# Interface substitutions in a minibinder against a Butyricimonas Mrr domain protein

The target was a restriction endonuclease type IV Mrr domain-containing protein from Butyricimonas.

Target sequence: MDVNEKIVECWLNNCKEMFTMSDVVYDKYFSAIDLLAVGLKGESGIEVWDIEVKFKSKIIISDTDRKQNGYRYIRQQLVSDDRDKRVREIVASSDCEIKKVLITTRHFLSRKKATYWEERFRKDGITLYFFDDIIVELREHAKGLNKSNDDILQVLRLLDHLSI

Starting minibinder sequence: MTEREQIEAVKARIDRVIDGQSRNSRKLLRFIYRVLQDKRDGDVEPEFAGVSVADLAQMVDIVVRMDAQNNQ

This is the structural model for those sequences.
Amino acid sequence: MDVNEKIVECWLNNCKEMFTMSDVVYDKYFSAIDLLAVGLKGESGIEVWDIEVKFKSKIIISDTDRKQNGYRYIRQQLVSDDRDKRVREIVASSDCEIKKVLITTRHFLSRKKATYWEERFRKDGITLYFFDDIIVELREHAKGLNKSNDDILQVLRLLDHLSI
Amino acid sequence: MTEREQIEAVKARIDRVIDGQSRNSRKLLRFIYRVLQDKRDGDVEPEFAGVSVADLAQMVDIVVRMDAQNNQ
Repeated sequence: MDVNEKIVECWLNNCKEMFTMSDVVYDKYFSAIDLLAVGLKGESGIEVWDIEVKFKSKIIISDTDRKQNGYRYIRQQLVSDDRDKRVREIVASSDCEIKKVLITTRHFLSRKKATYWEERFRKDGITLYFFDDIIVELREHAKGLNKSNDDILQVLRLLDHLSI
Repeated sequence: MTEREQIEAVKARIDRVIDGQSRNSRKLLRFIYRVLQDKRDGDVEPEFAGVSVADLAQMVDIVVRMDAQNNQ
């Protein structure tokens, strides 16, 4: 699991109070869910998130099926019957509602066209969260800690102590 | 079975399994335990008022199942 996924997992565990499972294989080609999260907070009382993490520092989303930055590729991954089947198998619930989540940066959505891409994801049932906001939430959470066993929270505590 | 009895049964299930769980699993199980105590005492926060004891029991089972698969 890469550092970007670890940041998201830390946020899910500490800020969203969710339990997480990483690199969940869901098909015969060994495609994997980056993070599967479960929590106690939905209108029905149980919440399941199926999460893709995409951090790209130098490219933006395109209307293509390219693996690196294609909207259609991302959609095809997240909105997949095999993926839903695997999630329902793991949580042992055939009728749970699965929230499809993409976690990325505001830069990846192109600041100029952000509203357009946000609407496209919303129409396909994909909820967006941004590292831009996640880091702020994690830094605020870390300010309230005397110490932490989580490496990411410890780094954030140090940054806060140094006023950076 | 009364709601109070259901609450105590789920709390007892948490007590039986919690020591075998990962750190993150235990954190969520302790949170569920606290919500159950709040329901018993009539002090549940508004955001959890719609969460039934059955929902809480189901969440315990989901967390334990997922934690077991994480450790394979």

No binding measurements were used here, and every structure and outcome is a computed prediction.

## The binding helices and their connecting loop

The first mutant combined S25I and M66F and was predicted to destabilize the complex. In the binder, S25 on helix 2 had touched target F19, while M66 on helix 3 had rested against target F19, L36 and V38. The mutant could not be placed reliably on the target. Crowding around target F19 was plausible, but neither substitution could be blamed individually. The starting sequence remained the working design.

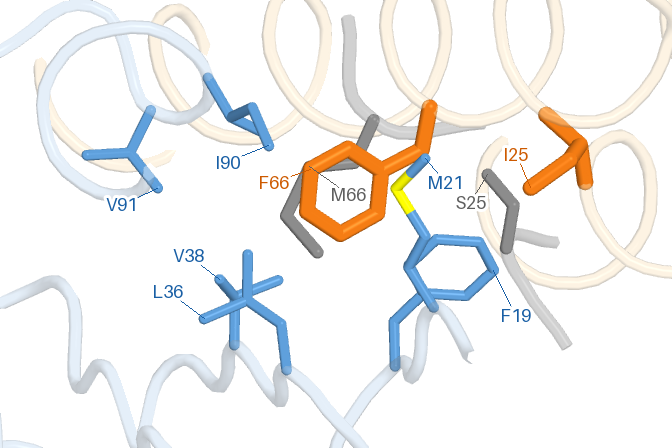
Binder substitutions S25I and M66F, with old side chains in gray, new ones in orange, and target residues including F19, L36 and V38 in blue. Throughout, dashed lines are the polar contacts of just the one model drawn; the description keeps to bonds found in a majority of the models.

N70S left predicted binding unchanged and was not kept. Near the end of binder helix 3, N70 had formed a hydrogen bond to the backbone of target T20 and lain against target M21. The shorter serine only grazed M21, which suggested that the hydrogen bond contributed little in this setting.

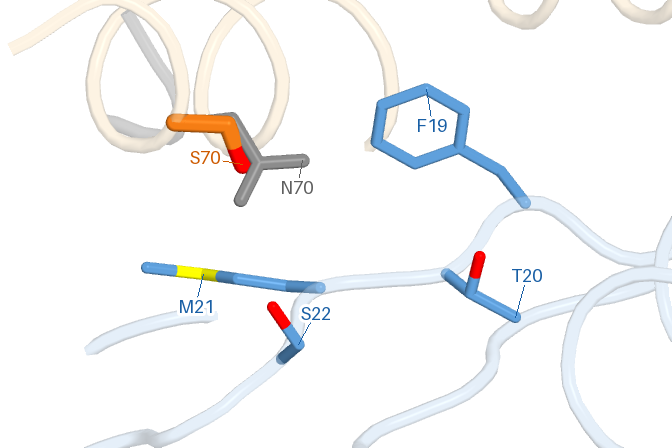
Binder substitution N70S beside target F19, T20, M21 and S22.

Together, Q58Y and R65L were expected to hurt, and both were dropped. Binder Q58 had contacted target I46, and R65, further along helix 3, had touched target A92 and donated a hydrogen bond to the backbone of target I90. A leucine side chain cannot make that bond, but without a dependable model of the complex, its loss could not be separated from the tyrosine's added bulk.

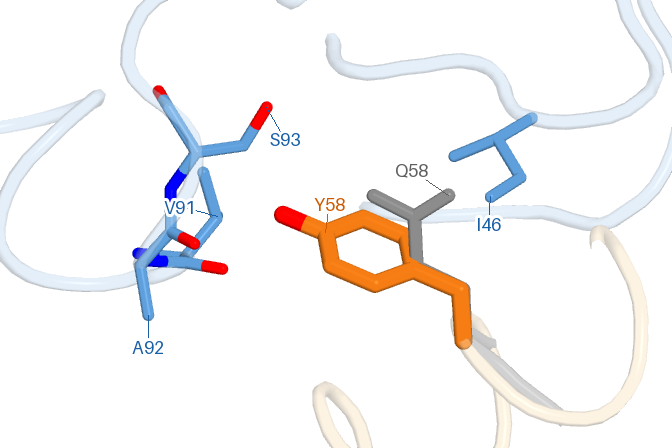
Binder substitution Q58Y, overlaid on the earlier design's pose, with target I46, V91, A92 and S93.

E47Q reduced predicted binding, so the glutamate stayed. From the loop between the binding helices, binder E47 had formed a salt bridge with target K41. The mutant's binding mode was uncertain, but because glutamine preserves the approximate size of glutamate while removing its charge, the result pointed to a useful electrostatic attraction.

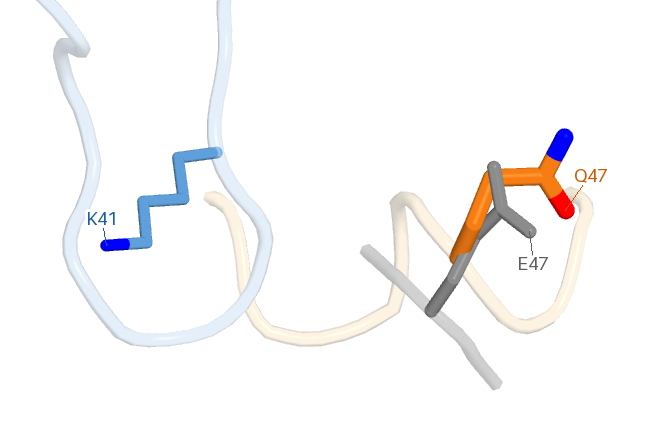
Binder substitution E47Q opposite target K41.

## Around target N149, N14 and the F19 strand

R23P was predicted to be tolerated, although it was not adopted. Binder R23, at the beginning of helix 2, had leaned on target N149, whereas proline made no persistent contact with the target. That interaction therefore seemed dispensable. Proline is also generally easier to accommodate in a helix's first turn than in its middle.

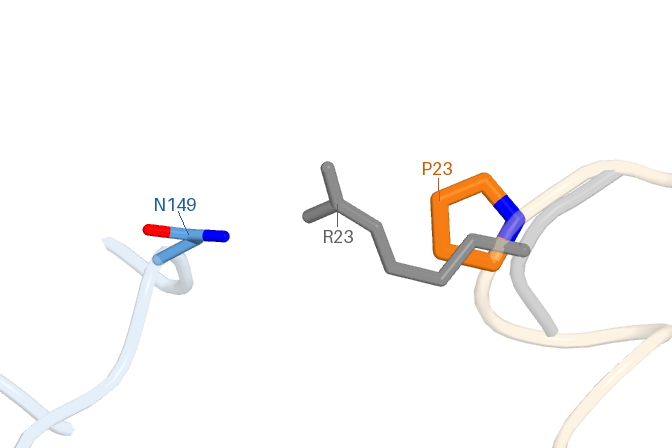
Binder substitution R23P near target N149.

K27D, one turn further along, was predicted to be damaging and was set aside. Binder K27 had supplied a hydrogen bond to target N14, and no trustworthy arrangement emerged with aspartate. Being shorter, oppositely charged and normally unable to donate a hydrogen bond, the new side chain probably could not take over the lysine's role.

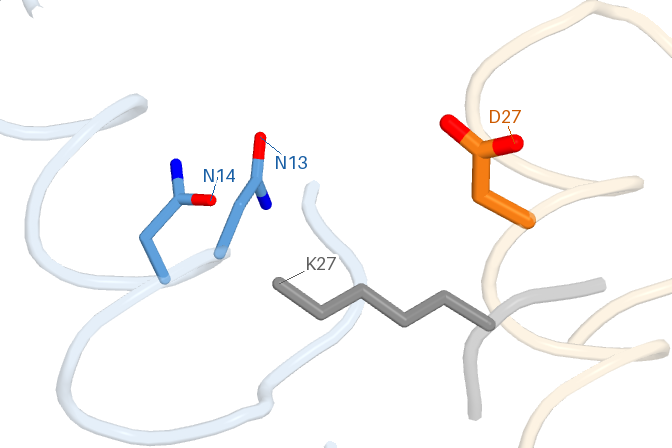
Binder substitution K27D with target N13 and N14.

Predicted binding was reduced by N70Y, which was also discarded. The binder's asparagine had fitted against target T20 and M21, but the tyrosine mutant had no well-defined placement. Since serine had given up the hydrogen bond without evident cost, the likelier difficulty was fitting a large, rigid ring beside the target strand.

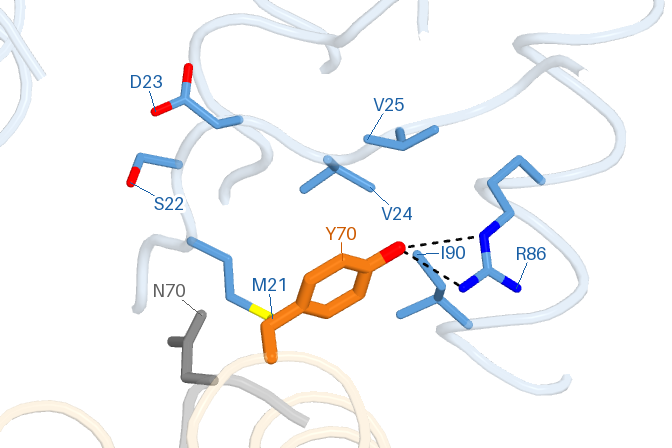
Binder substitution N70Y among target residues including M21, S22, V24, R86 and I90.

S25W was predicted to destabilize the complex, and serine was retained. The small side chain of binder S25 had sat against target F19, while the tryptophan's contacts could not be established. Both mutants that enlarged this position had fared worse, consistent with limited room beside F19, although only this one tested the position alone.

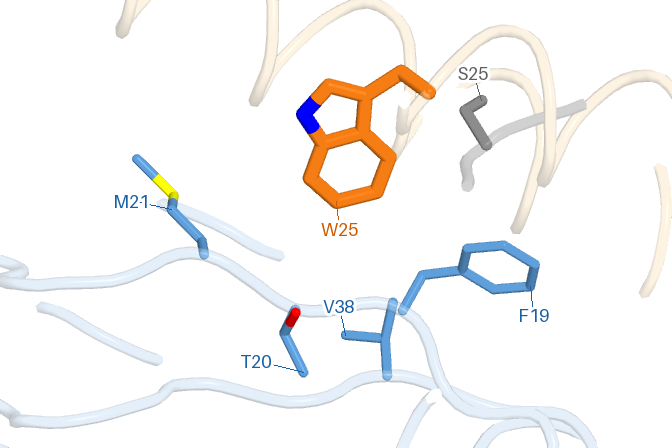
Binder substitution S25W with target F19, T20, M21 and V38.

## Helix 3 and the target's hydrophobic surface

Q69W was predicted to be tolerated but was not carried forward. Binder Q69 had contacted target M21 and I90, and tryptophan kept the M21 contact while exchanging I90 for target R86. There appeared to be room for a large ring here, with no net benefit from supplying one.

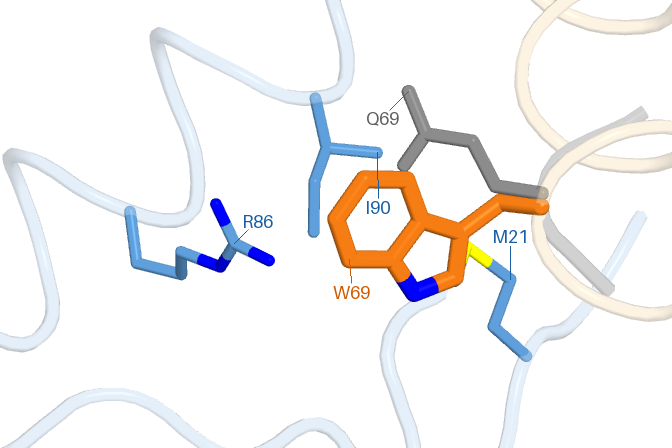
Binder substitution Q69W beside target M21, R86 and I90.

The mutant carrying I62N and N70Q had reduced predicted binding and was rejected. Binder I62 had nestled among target V38, I46 and V91, and binder N70 had met target T20 and M21. The new complex could not be modelled with confidence. Placing a polar amide in the hydrophobic cluster around position 62 was a likely liability, though the pairing left this unproven.

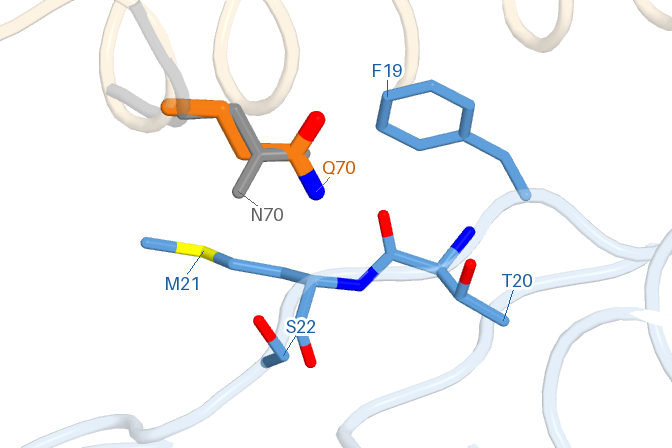
Binder substitution N70Q, overlaid on the earlier design's pose, with target F19, T20, M21 and S22.

With Q58L, predicted binding was unchanged, and the working design kept its glutamine. Binder Q58 had lain against target I46, which leucine only brushed. Greater hydrophobicity presumably offered little when the side chain made so slight a contact.

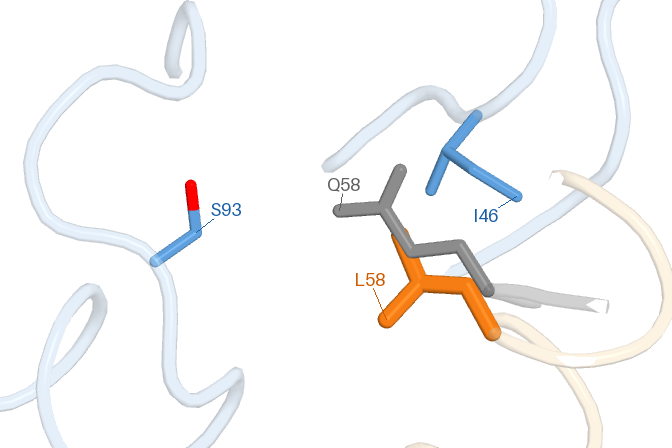
Binder substitution Q58L near target I46 and S93.

The combination of K27N and I62Y was predicted to be damaging and was not retained. It shortened the binder side chain that had bonded to target N14 and put a bulky ring where isoleucine had fitted among target V38, I46 and V91. Either change could have been responsible, and the modelled complex was too uncertain to distinguish them.

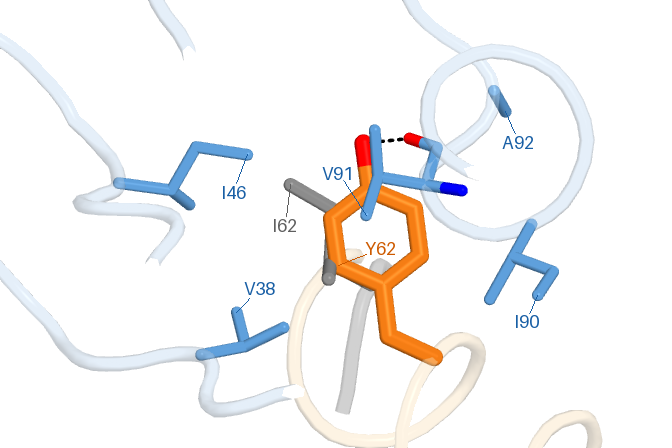
Binder substitution I62Y with target V38, I46, I90, V91 and A92.

F48I with M66W was predicted to be tolerated, and neither was taken up. In the binder loop, F48 had rested on target K41, whereas isoleucine made only glancing contact with target L40 and K41. Binder W66 still touched target F19 but reached target M21 and V24 in place of L36 and V38.

The surrounding interface shifted as well. Binder V51 met target L40, binder Q58 hydrogen-bonded to the backbone of target V91, and binder I62 traded target V38 for M21, while binder N24 and S25 lost touch with target F19. These gains and losses may have roughly cancelled.

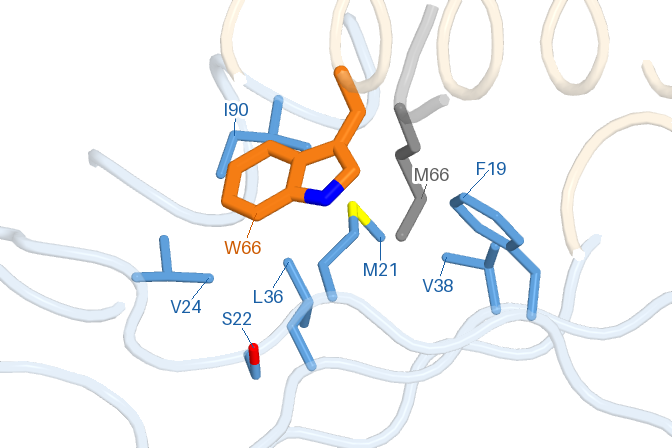
Binder substitution M66W among target residues including F19, M21, V24, L36 and V38.

## Around target residues 17 to 22 and L40

L28M was predicted to be strongly advantageous, and this mutant became the working design. On binder helix 2, L28 had contacted target F19, and methionine kept that contact while extending to target M18. Binder F48 also gained a contact with target L40. The longer, unbranched side chain probably followed this hydrophobic surface more closely than leucine could.

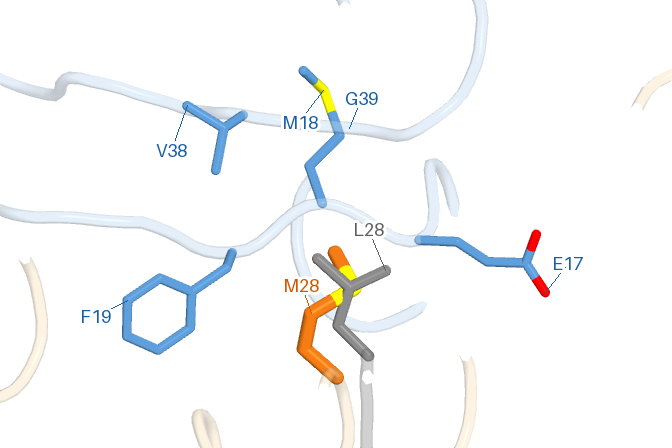
Binder substitution L28M with target E17, M18, F19, V38 and G39.

Adding F48Y and N70Q to that design improved predicted binding, and both were carried forward. Binder F48 had touched target L40 and K41, of which tyrosine retained L40. Binder N70 had by this stage contacted only target M21, and glutamine preserved that contact while adding a hydrogen bond to the backbone of target S22.

Glutamine's extra methylene group offered a plausible explanation, providing reach without the bulk of a ring. However, N70Q was never tested alone and had appeared in a poorer mutant alongside I62N, so the gain could be assigned only to the pair.

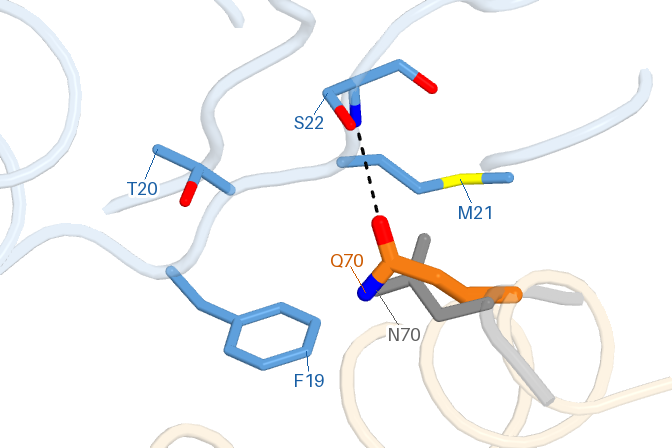
Binder substitution N70Q beside target F19, T20, M21 and S22.

F31L was predicted to stabilize the complex further and joined the working design. At this helix 2 position, phenylalanine and leucine both contacted target E17 and L40, so the differences lay elsewhere. Binder M28 and I32 now reached target L40, and binder G50 formed a hydrogen bond with target G45, backbone to backbone, although binder N24 lost its bond to target N13. The smaller side chain may have let the helix and loop settle closer to the target.

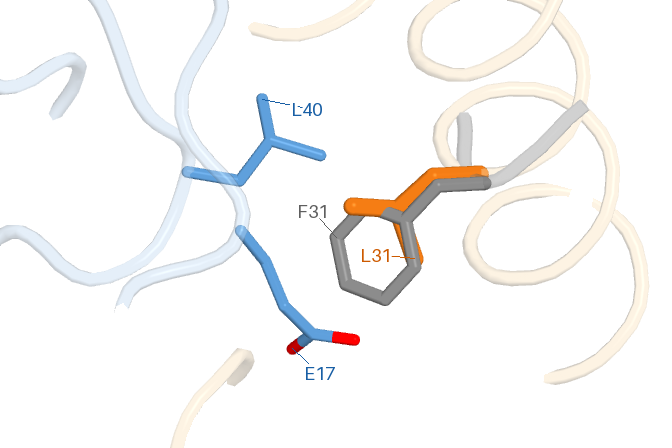
Binder substitution F31L with target E17 and L40.

## The interface as a whole

The best design overall carried L28M, F31L, F48Y and N70Q. Its predicted binding was greatly improved over the start, and its interface was modelled with confidence.

Final sequence: MTEREQIEAVKARIDRVIDGQSRNSRKMLRLIYRVLQDKRDGDVEPEYAGVSVADLAQMVDIVVRMDAQQNQ

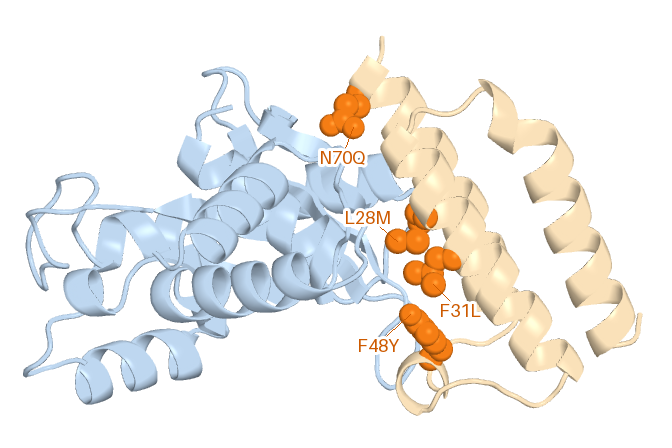
The whole final complex, with the target in pale blue, the binder in pale orange and the side chains that differ from the start as orange spheres.

The predictions favored a binder that covered target F19, V38 and L40 with well-fitted hydrophobic side chains. The clearest preferences were on helix 2, for flexible methionine at position 28 and leucine over phenylalanine at 31. On helix 3, binder M59, I62 and M66 completed this surface, although M59 was never varied and the other two were changed only in double mutants.

Around that core, the predictions favored a negative charge at binder position 47 facing target K41, lysine at 27 facing target N14, and the pairing of binder Y48 with Q70. In the final model, Y48 hydrogen-bonded to target E17 and touched target L40 and K41, while Q70 bonded to the backbone of target T20 and S22. Binder positions 23, 58 and 69 each accepted a substitution without benefit.

The changes to avoid, on these predictions, were large aromatic residues at binder positions 25 and 70, aspartate at 27 and loss of the charge at 47. With less certainty, they also argued against replacing binder I62 with a polar or aromatic side chain.